# Reshaping a nanobody against a PspA-associated domain

The target is a PspA-associated domain-containing protein from Acidimicrobiales, and the sequence here may be a single domain of it.

Target sequence: MIVRILGEGKFEFPESELAKLEALDDMMVKAIESSDEEAFQNALNALIEKVRQEGKPADIENLDPSDLAIPHEGSTLSEVKELLEEGSS

The binder is a 120-residue nanobody.

Starting sequence: EVQLVESGGGLVQPGGSLRLSCAASGFIIRNAVMAWFRQAPGKEREFVAESIPGIPTEYGASVVGRFTMSRDDSKNTVYLQMNSLRAEDTAVYYCAAFRIGSIRYSRRYWGQGTLVTVSS

The predicted pose of the binder on its target:
């Protein structure tokens, strides 16, 4: 599967490791719900690092579309919360 | 409910132009990866263009330099301007999208497709 880290690029990521990404994503969402910026930053950084560790940078000639898109390193809780809100103006 | 509705397909002569539209509802395109794909009869679905906010648009090799994808956030709509059309561009063109931010909320949505026929 193709996972894009915004501001960094595309990674070929093994689907067998998807559950680990989902666990880190859950921690990020919980941190957003509790407005805990430090927990949010820790979860986002762990998510990005998992993609870097278990993924392989996609070949520049790889034309496969992105399957997932993760916020750039350094994204704030407020920025990601706004991205996740459905139907907001 | 997420919906993507393509329009603008039709019959055009080689060398001609068409502009496709994809109107989105149920999410804000500013928060989404938006893409165009196409599928010719008897062929696999082919990537055409992908637009991600803040990143230069990426194009498939067969269309680069001829097609331009754009966004209108105020209308929640993306476009595909197709110039210098060729017979091999004949296909059903699909809009696709998924949200940026969280894996839990990432799922790919597809439109119904719009037919483009390039014929003399």
């Amino acid at each position: 599967m193709i996972v894009r880290i915004l501001g960094e690029g595309k990674f070929e990521f093994p689907e067998s490791e998807l559950a680990k990404l989902e666990a880190l994503d859950d921690m990020m969402v919980k941190a957003i719900e509790s407005s805990d910026e430090e927990a949010f930053q820790n979860a986002l950084n762990a998510l990005i690092e998992k993609v870097r560790q278990e993924g392989k940078p996609a070949d520049i000639e790889n034309l496969d579309p992105s399957d997932l898109a993760i916020p750039h390193e350094g994204s704030t809780l407020s920025e990601v919360k706004e991205l996740l809100e459905e139907g907001s103006s | 409910e997420v919906q993507l509705v393509e329009s603008g397909g039709g019959l055009v002569q080689p060398g001609g132009s068409l502009r496709l539209s994809c109107a989105a509802s149920g999410f804000i395109i500013r928060n989404a990866v938006m893409a165009w794909f196409r599928q010719a009869p008897g062929k696999e679905r082919e990537f055409v263009a992908e637009s991600i906010p803040g990143i230069p648009t990426e194009y498939g090799a067969s269309v680069v330099g001829r097609f331009t994808m754009s966004r209108d956030d105020s209308k929640n709509t993306v476009y595909l301007q197709m110039n210098s059309l060729r017979a091999e561009d004949t296909a059903v063109y699909y809009c696709a999208a998924f949200r940026i931010g969280s894996i839990r909320y990432s799922r790919r949505y597809w439109g119904q497709g719009t037919l483009v026929t390039v014929s003399s």

Numbering runs sequentially along each chain, without an antibody scheme. The site includes the target's strand residues Arg4, Lys10, Leu68 and Ala69, a loop around Pro65 and Ser66, helical Asp25 and Asp26, and the tail around Glu86.

All structures and binding outcomes here are predictions from modeled complexes, not measurements. Each variant is built on and compared with the best design so far, the parent.

## 1. I52T

Judged against the parent, I52T has a looser predicted hold. In CDR2, Ile52 rests against the target's Arg4. Threonine is smaller and more polar, which may weaken that contact, but the variant has no reliable pose to confirm it.

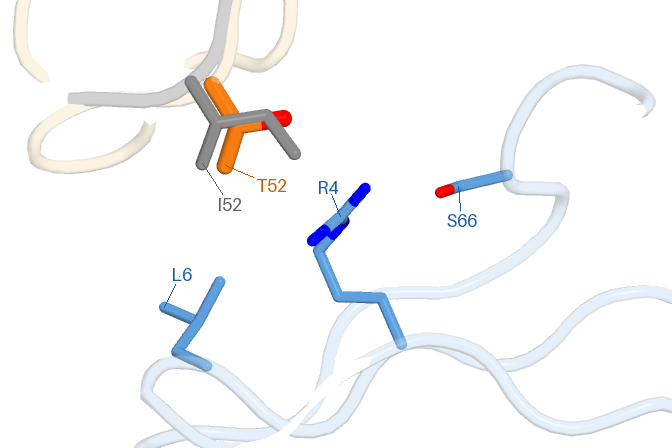
I52T near the target's Arg4, Leu6 and Ser66, with the old side chain gray, the new one orange and target residues blue. The close-ups each come from a single predicted structure, whose polar contacts are dashed; the text counts only contacts that most of the models share.

## 2. V33R and I52E

I expect V33R with I52E to weaken binding greatly. Val33, in CDR1, only grazes the target's Ala69, while Ile52 meets Arg4. Both become charged and may be costly to bury, though the uncertain complex cannot implicate either alone.

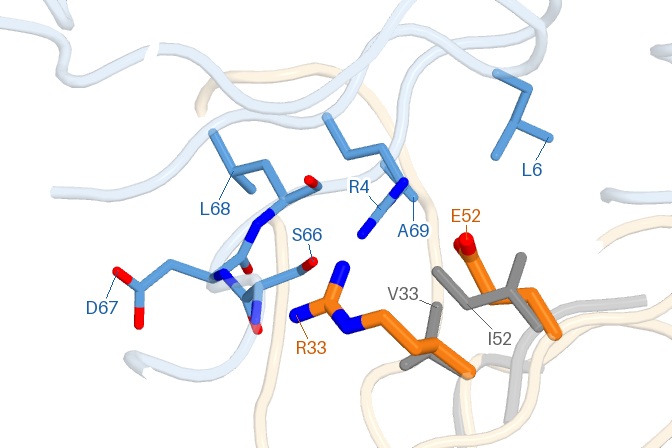
V33R and I52E, overlaid on the parent's pose, near the target's Arg4 and Ala69.

## 3. I28T and E58D

With I28T and E58D, the binder is predicted to grip worse. Ile28 in CDR1 touches the target's Gly87, and Glu58 in CDR2 forms salt bridges with Arg4 and Lys10. Threonine offers less nonpolar surface and aspartate less reach. Either could matter, and the new pose is unresolved.

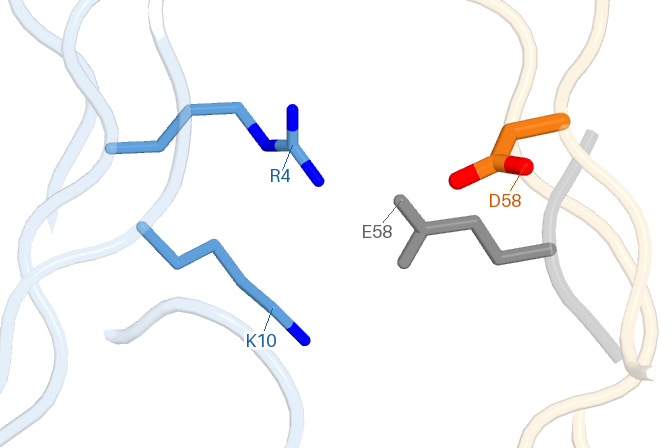
E58D beside the target's Arg4 and Lys10.

## 4. R104W

R104W sharply reduces the complex's predicted affinity. Arg104, in CDR3, makes a salt bridge to the target's Asp26 and a backbone hydrogen bond to Asp25. Tryptophan brings bulk without charge to this acidic patch, a plausible reason that no dependable pose emerges.

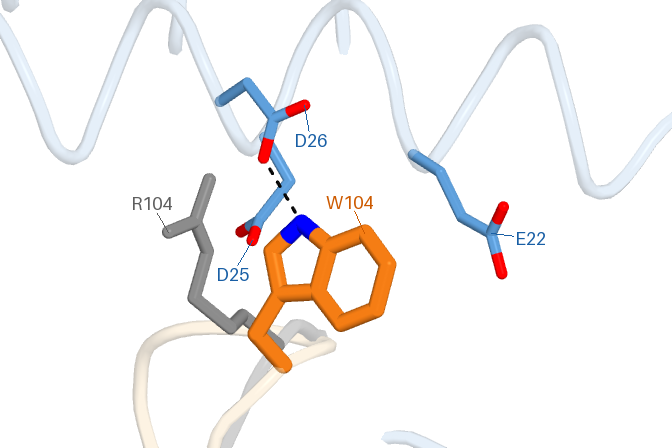
R104W near the target's Glu22, Asp25 and Asp26.

## 5. I52M

Compared with the parent, I52M's modeled hold is neither firmer nor looser. Methionine lies against the target's Arg4 as isoleucine does, so a flexible nonpolar chain seems an adequate stand-in. Ile52 stays.

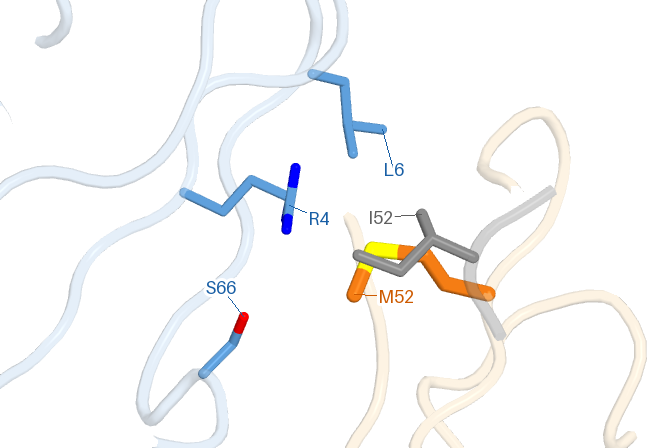
I52M near the target's Arg4, Leu6 and Ser66.

## 6. G26L

My prediction is that G26L leaves binding about unchanged. In CDR1, Gly26 brushes the target's Glu86, and leucine brushes Ser89 instead. Glu86 loses its packing and salt bridge with the binder's Arg99 but gains contacts with Ile28, Arg30 and Asn31. The exchanges may cancel out, and Gly26 stays.

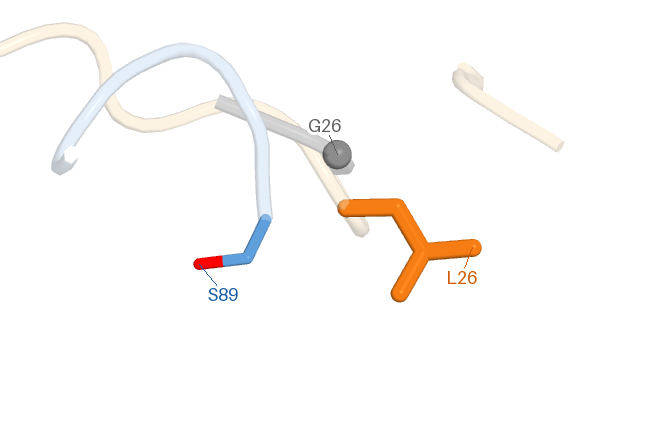
G26L beside the target's Ser89.

## 7. R99G and I100V

With R99G and I100V, the predicted grip is much worse. In CDR3, Arg99 pairs with the target's Glu86, while Ile100 nestles against Leu6 and Ala69. The substitutions remove a charge, trim a hydrophobic side chain and probably loosen the loop. The model cannot place this variant confidently.

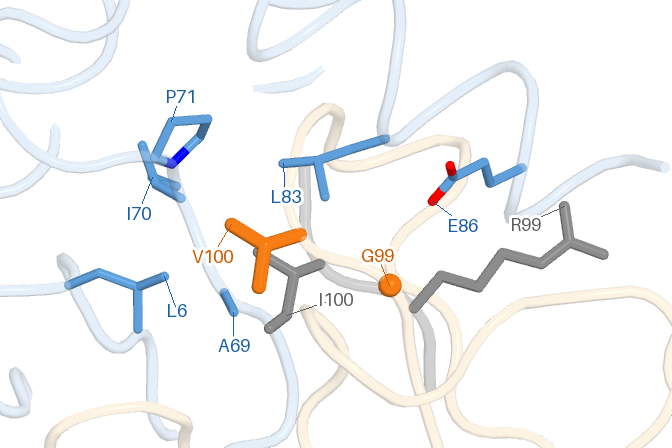
R99G and I100V near the target's Leu6, Ala69 and Glu86.

## 8. R104P

R104P is a strongly affinity-reducing change in the model. Proline has neither a charge for the target's Asp26 nor a backbone NH to offer Asp25, and the pose becomes doubtful. Like tryptophan, it gives up the salt bridge, suggesting that this charge matters.

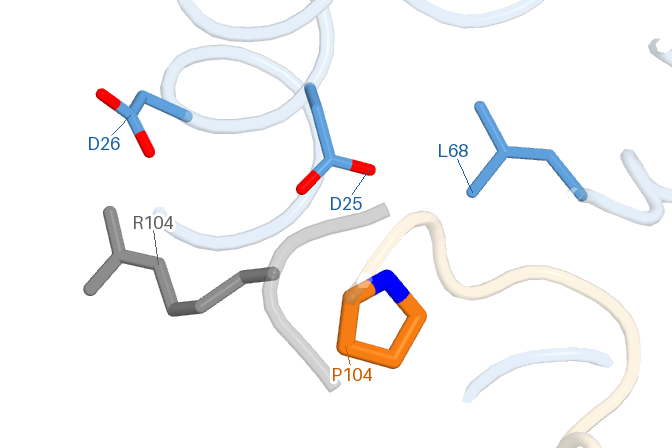
R104P, overlaid on the parent's pose, near the target's Asp25 and Asp26.

## 9. I28F

Against the parent, I28F has a firmer predicted hold. Isoleucine reaches the target's Gly87, while phenylalanine covers Glu85 as well. A broad ring probably lies better along this tail. The variant becomes the parent.

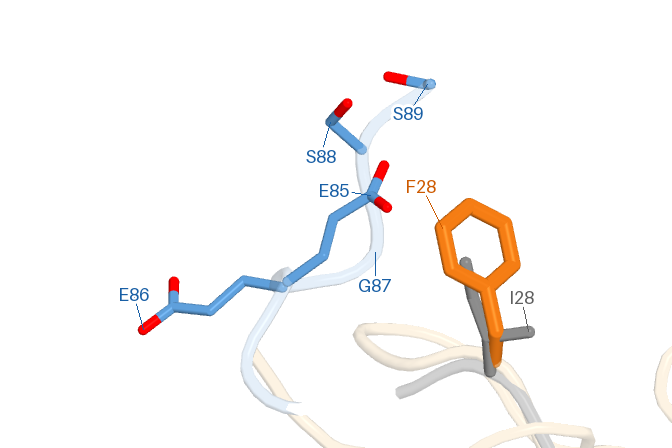
I28F along the target's Glu85, Glu86 and Gly87.

## 10. I52Y

I expect I52Y to weaken binding severely. The binder's contact from Ile52 to the target's Arg4 gives way to an uncertain arrangement. Since methionine is tolerated, tyrosine's rigid ring may be too bulky here.

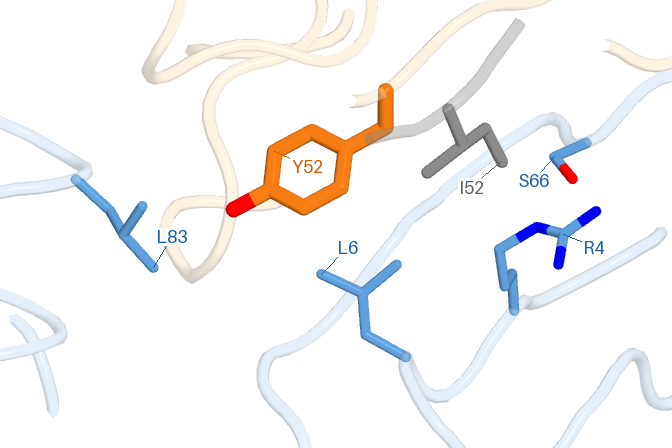
I52Y near the target's Arg4, Leu6 and Ser66.

## 11. R108Y

With R108Y, the modeled binder grips far worse. Arg108, in CDR3, hydrogen-bonds to the backbone of the target's Ser66, next to acidic Asp67. Tyrosine may lack the flexibility and charge for that spot, although its placement is unreliable.

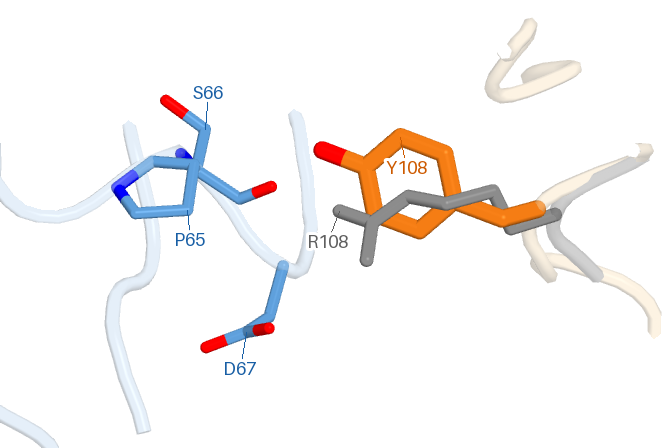
R108Y, overlaid on the parent's pose, near the target's Pro65, Ser66 and Asp67.

## 12. N31T and R99P

Together, N31T and R99P lower predicted affinity steeply. Asn31 in CDR1 hydrogen-bonds to the backbone of the target's Glu82 and touches Leu83, while Arg99 leans on Glu86. Threonine may miss that bond, or proline may distort CDR3. No trustworthy pose distinguishes these possibilities.

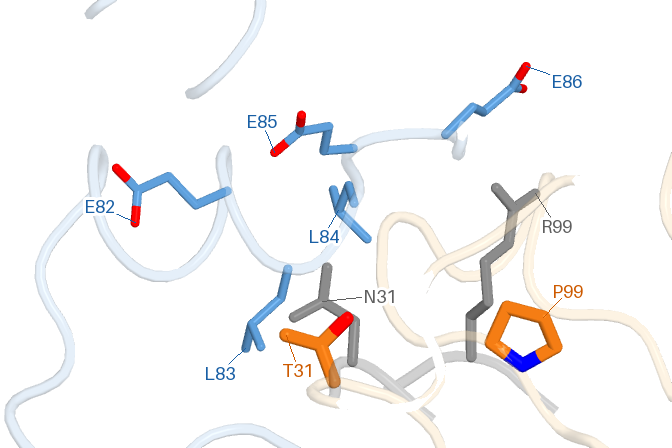
N31T and R99P, overlaid on the parent's pose, near the target's Glu82, Leu83 and Glu86.

## 13. E50H and I55D

Judged against the parent, E50H with I55D has a much looser predicted hold. In CDR2, Glu50 sits against the target's Pro65 and hydrogen-bonds to both the backbone and side chain of Ser66, while Ile55 contacts Arg4. Histidine may break those bonds, and aspartate sacrifices nonpolar surface. The resulting geometry is uncertain.

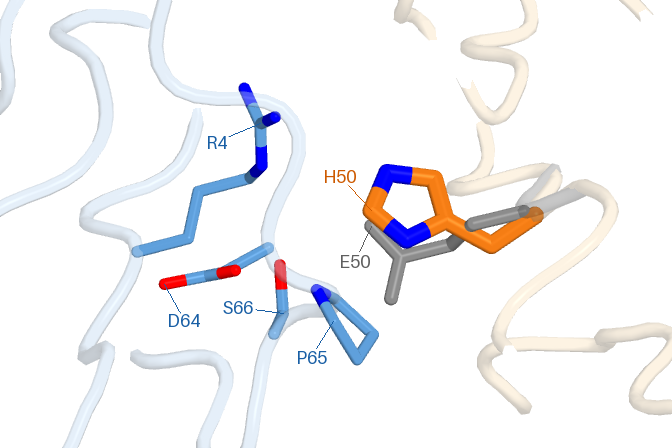
E50H, overlaid on the parent's pose, near the target's Arg4, Pro65 and Ser66.

## 14. G101Y

My prediction is that G101Y weakens binding drastically. Gly101, in CDR3, forms a backbone-to-backbone hydrogen bond with the target's Ala69. So close an approach probably leaves no room for a ring, and the model finds no convincing fit.

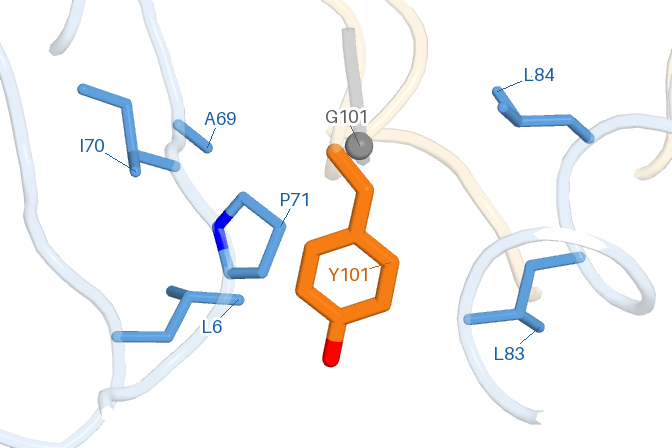
G101Y near the target's Leu6, Ala69 and Ile70.

## 15. F98Y

With F98Y, the binder is predicted to grip far worse. Phe98, in CDR3, lies along the target's Ser66 through Ala69. Tyrosine keeps those contacts and adds a hydrogen bond to the Ser66 backbone, so the contacts do not explain the loss.

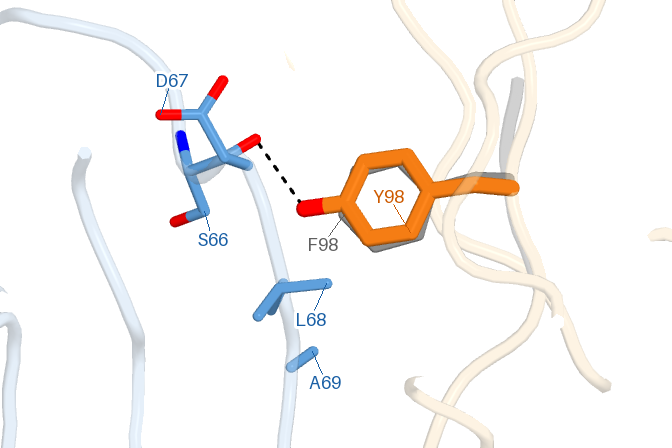
F98Y along the target's Ser66, Asp67, Leu68 and Ala69.

## 16. F28Y and N31H

F28Y with N31H is roughly affinity-neutral in the model. Tyr28 trades the target's Glu85 and Gly87 for packing and a backbone hydrogen bond with Glu86. His31 loses asparagine's bond to Glu82 but touches Glu82, Leu83 and Glu86, hydrogen-bonding to the last. The rearrangement brings no evident advantage, and the parent stays.

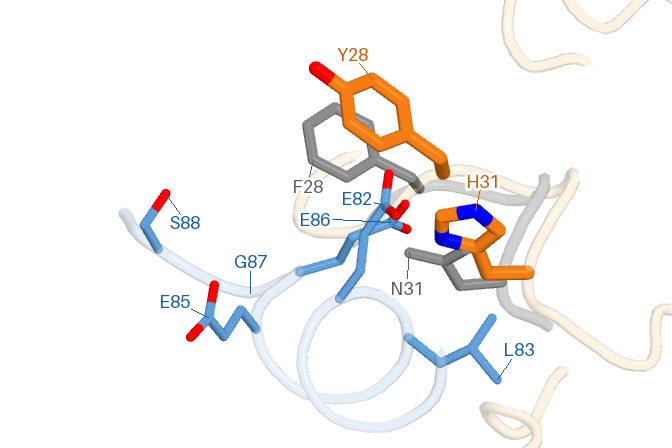
F28Y and N31H near the target's Glu82, Leu83, Glu85 and Glu86.

## 17. S102L

Compared with the parent, S102L has a far firmer predicted hold. In CDR3, serine hydrogen-bonds to the target's Asp25 and touches Leu84. Leucine gives up that bond but contacts both residues, plus Met28, Val29, Ile32 and Val80. The binder's Ile103 also gains the target's Ile70, while Asn31 loses its bond to Glu82.

Filling this hydrophobic pocket among the helices apparently outweighs the lost hydrogen bonds. The variant becomes the parent.

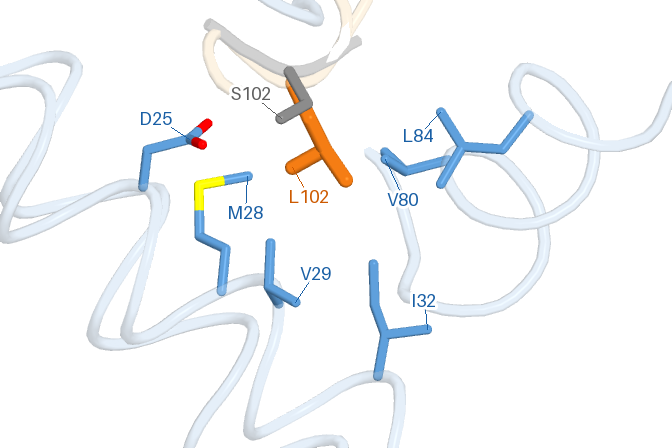
S102L among the target's Asp25, Met28, Val29, Ile32, Val80 and Leu84.

## 18. F27I and I52T

I expect F27I with I52T to strengthen binding. In CDR1, Phe27 has packing and a backbone hydrogen bond with the target's Glu86, whereas isoleucine merely skims Gly87. Position 52 goes from resting on Arg4 to grazing Arg4 and Leu6.

These lighter contacts do not explain the gain. I52T alone fared worse in an earlier parent and F27I is never tried alone, so neither can take the credit. Both are kept.

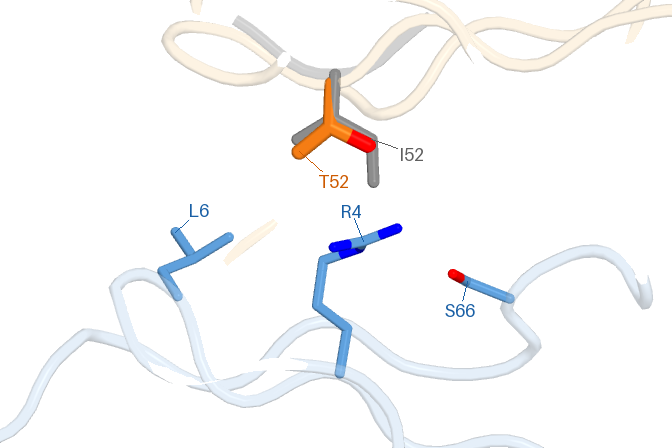
I52T near the target's Arg4, Leu6 and Ser66.

## What this target wants

The best design carries F27I, I28F, I52T and S102L. It has a confidently modeled interface and is predicted to bind far better than the start.

Final sequence: EVQLVESGGGLVQPGGSLRLSCAASGIFIRNAVMAWFRQAPGKEREFVAESTPGIPTEYGASVVGRFTMSRDDSKNTVYLQMNSLRAEDTAVYYCAAFRIGLIRYSRRYWGQGTLVTVSS

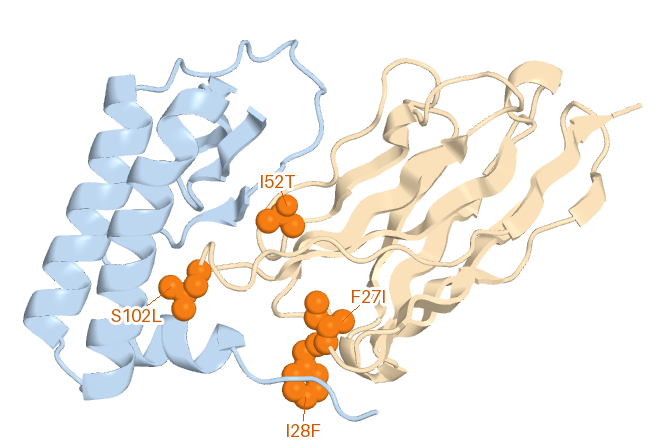
The final complex, with the target pale blue, the binder pale orange and substituted side chains as orange spheres.

The predictions favor leucine at binder position 102, filling the target's helical pocket, and an aromatic ring at 28, along its tail. They also favor keeping the rest of CDR3's contacts: Phe98 against the target's Ser66 through Ala69, tiny Gly101 against Ala69, positive Arg104 at Asp26, and Arg108 at the Ser66 backbone.

The binder's hydrophobic Ile100 and Ile103 meet the target's strand around Ala69, and framework Phe37 and Phe47 cover Pro65. Acidic Glu50 bonds to the target's Ser66 and Arg4, and Glu58 to Arg4 and Lys10. These positions are never changed alone, so their individual importance is less certain.

The models argue against tyrosine at 52, 98, 101 or 108, and against tryptophan or proline at 104. Position 52 seems to suit a modest, uncharged side chain, with threonine's effect depending on context. An added hydrogen bond is no guarantee of progress, and the largest predicted gain comes with burying nonpolar surface.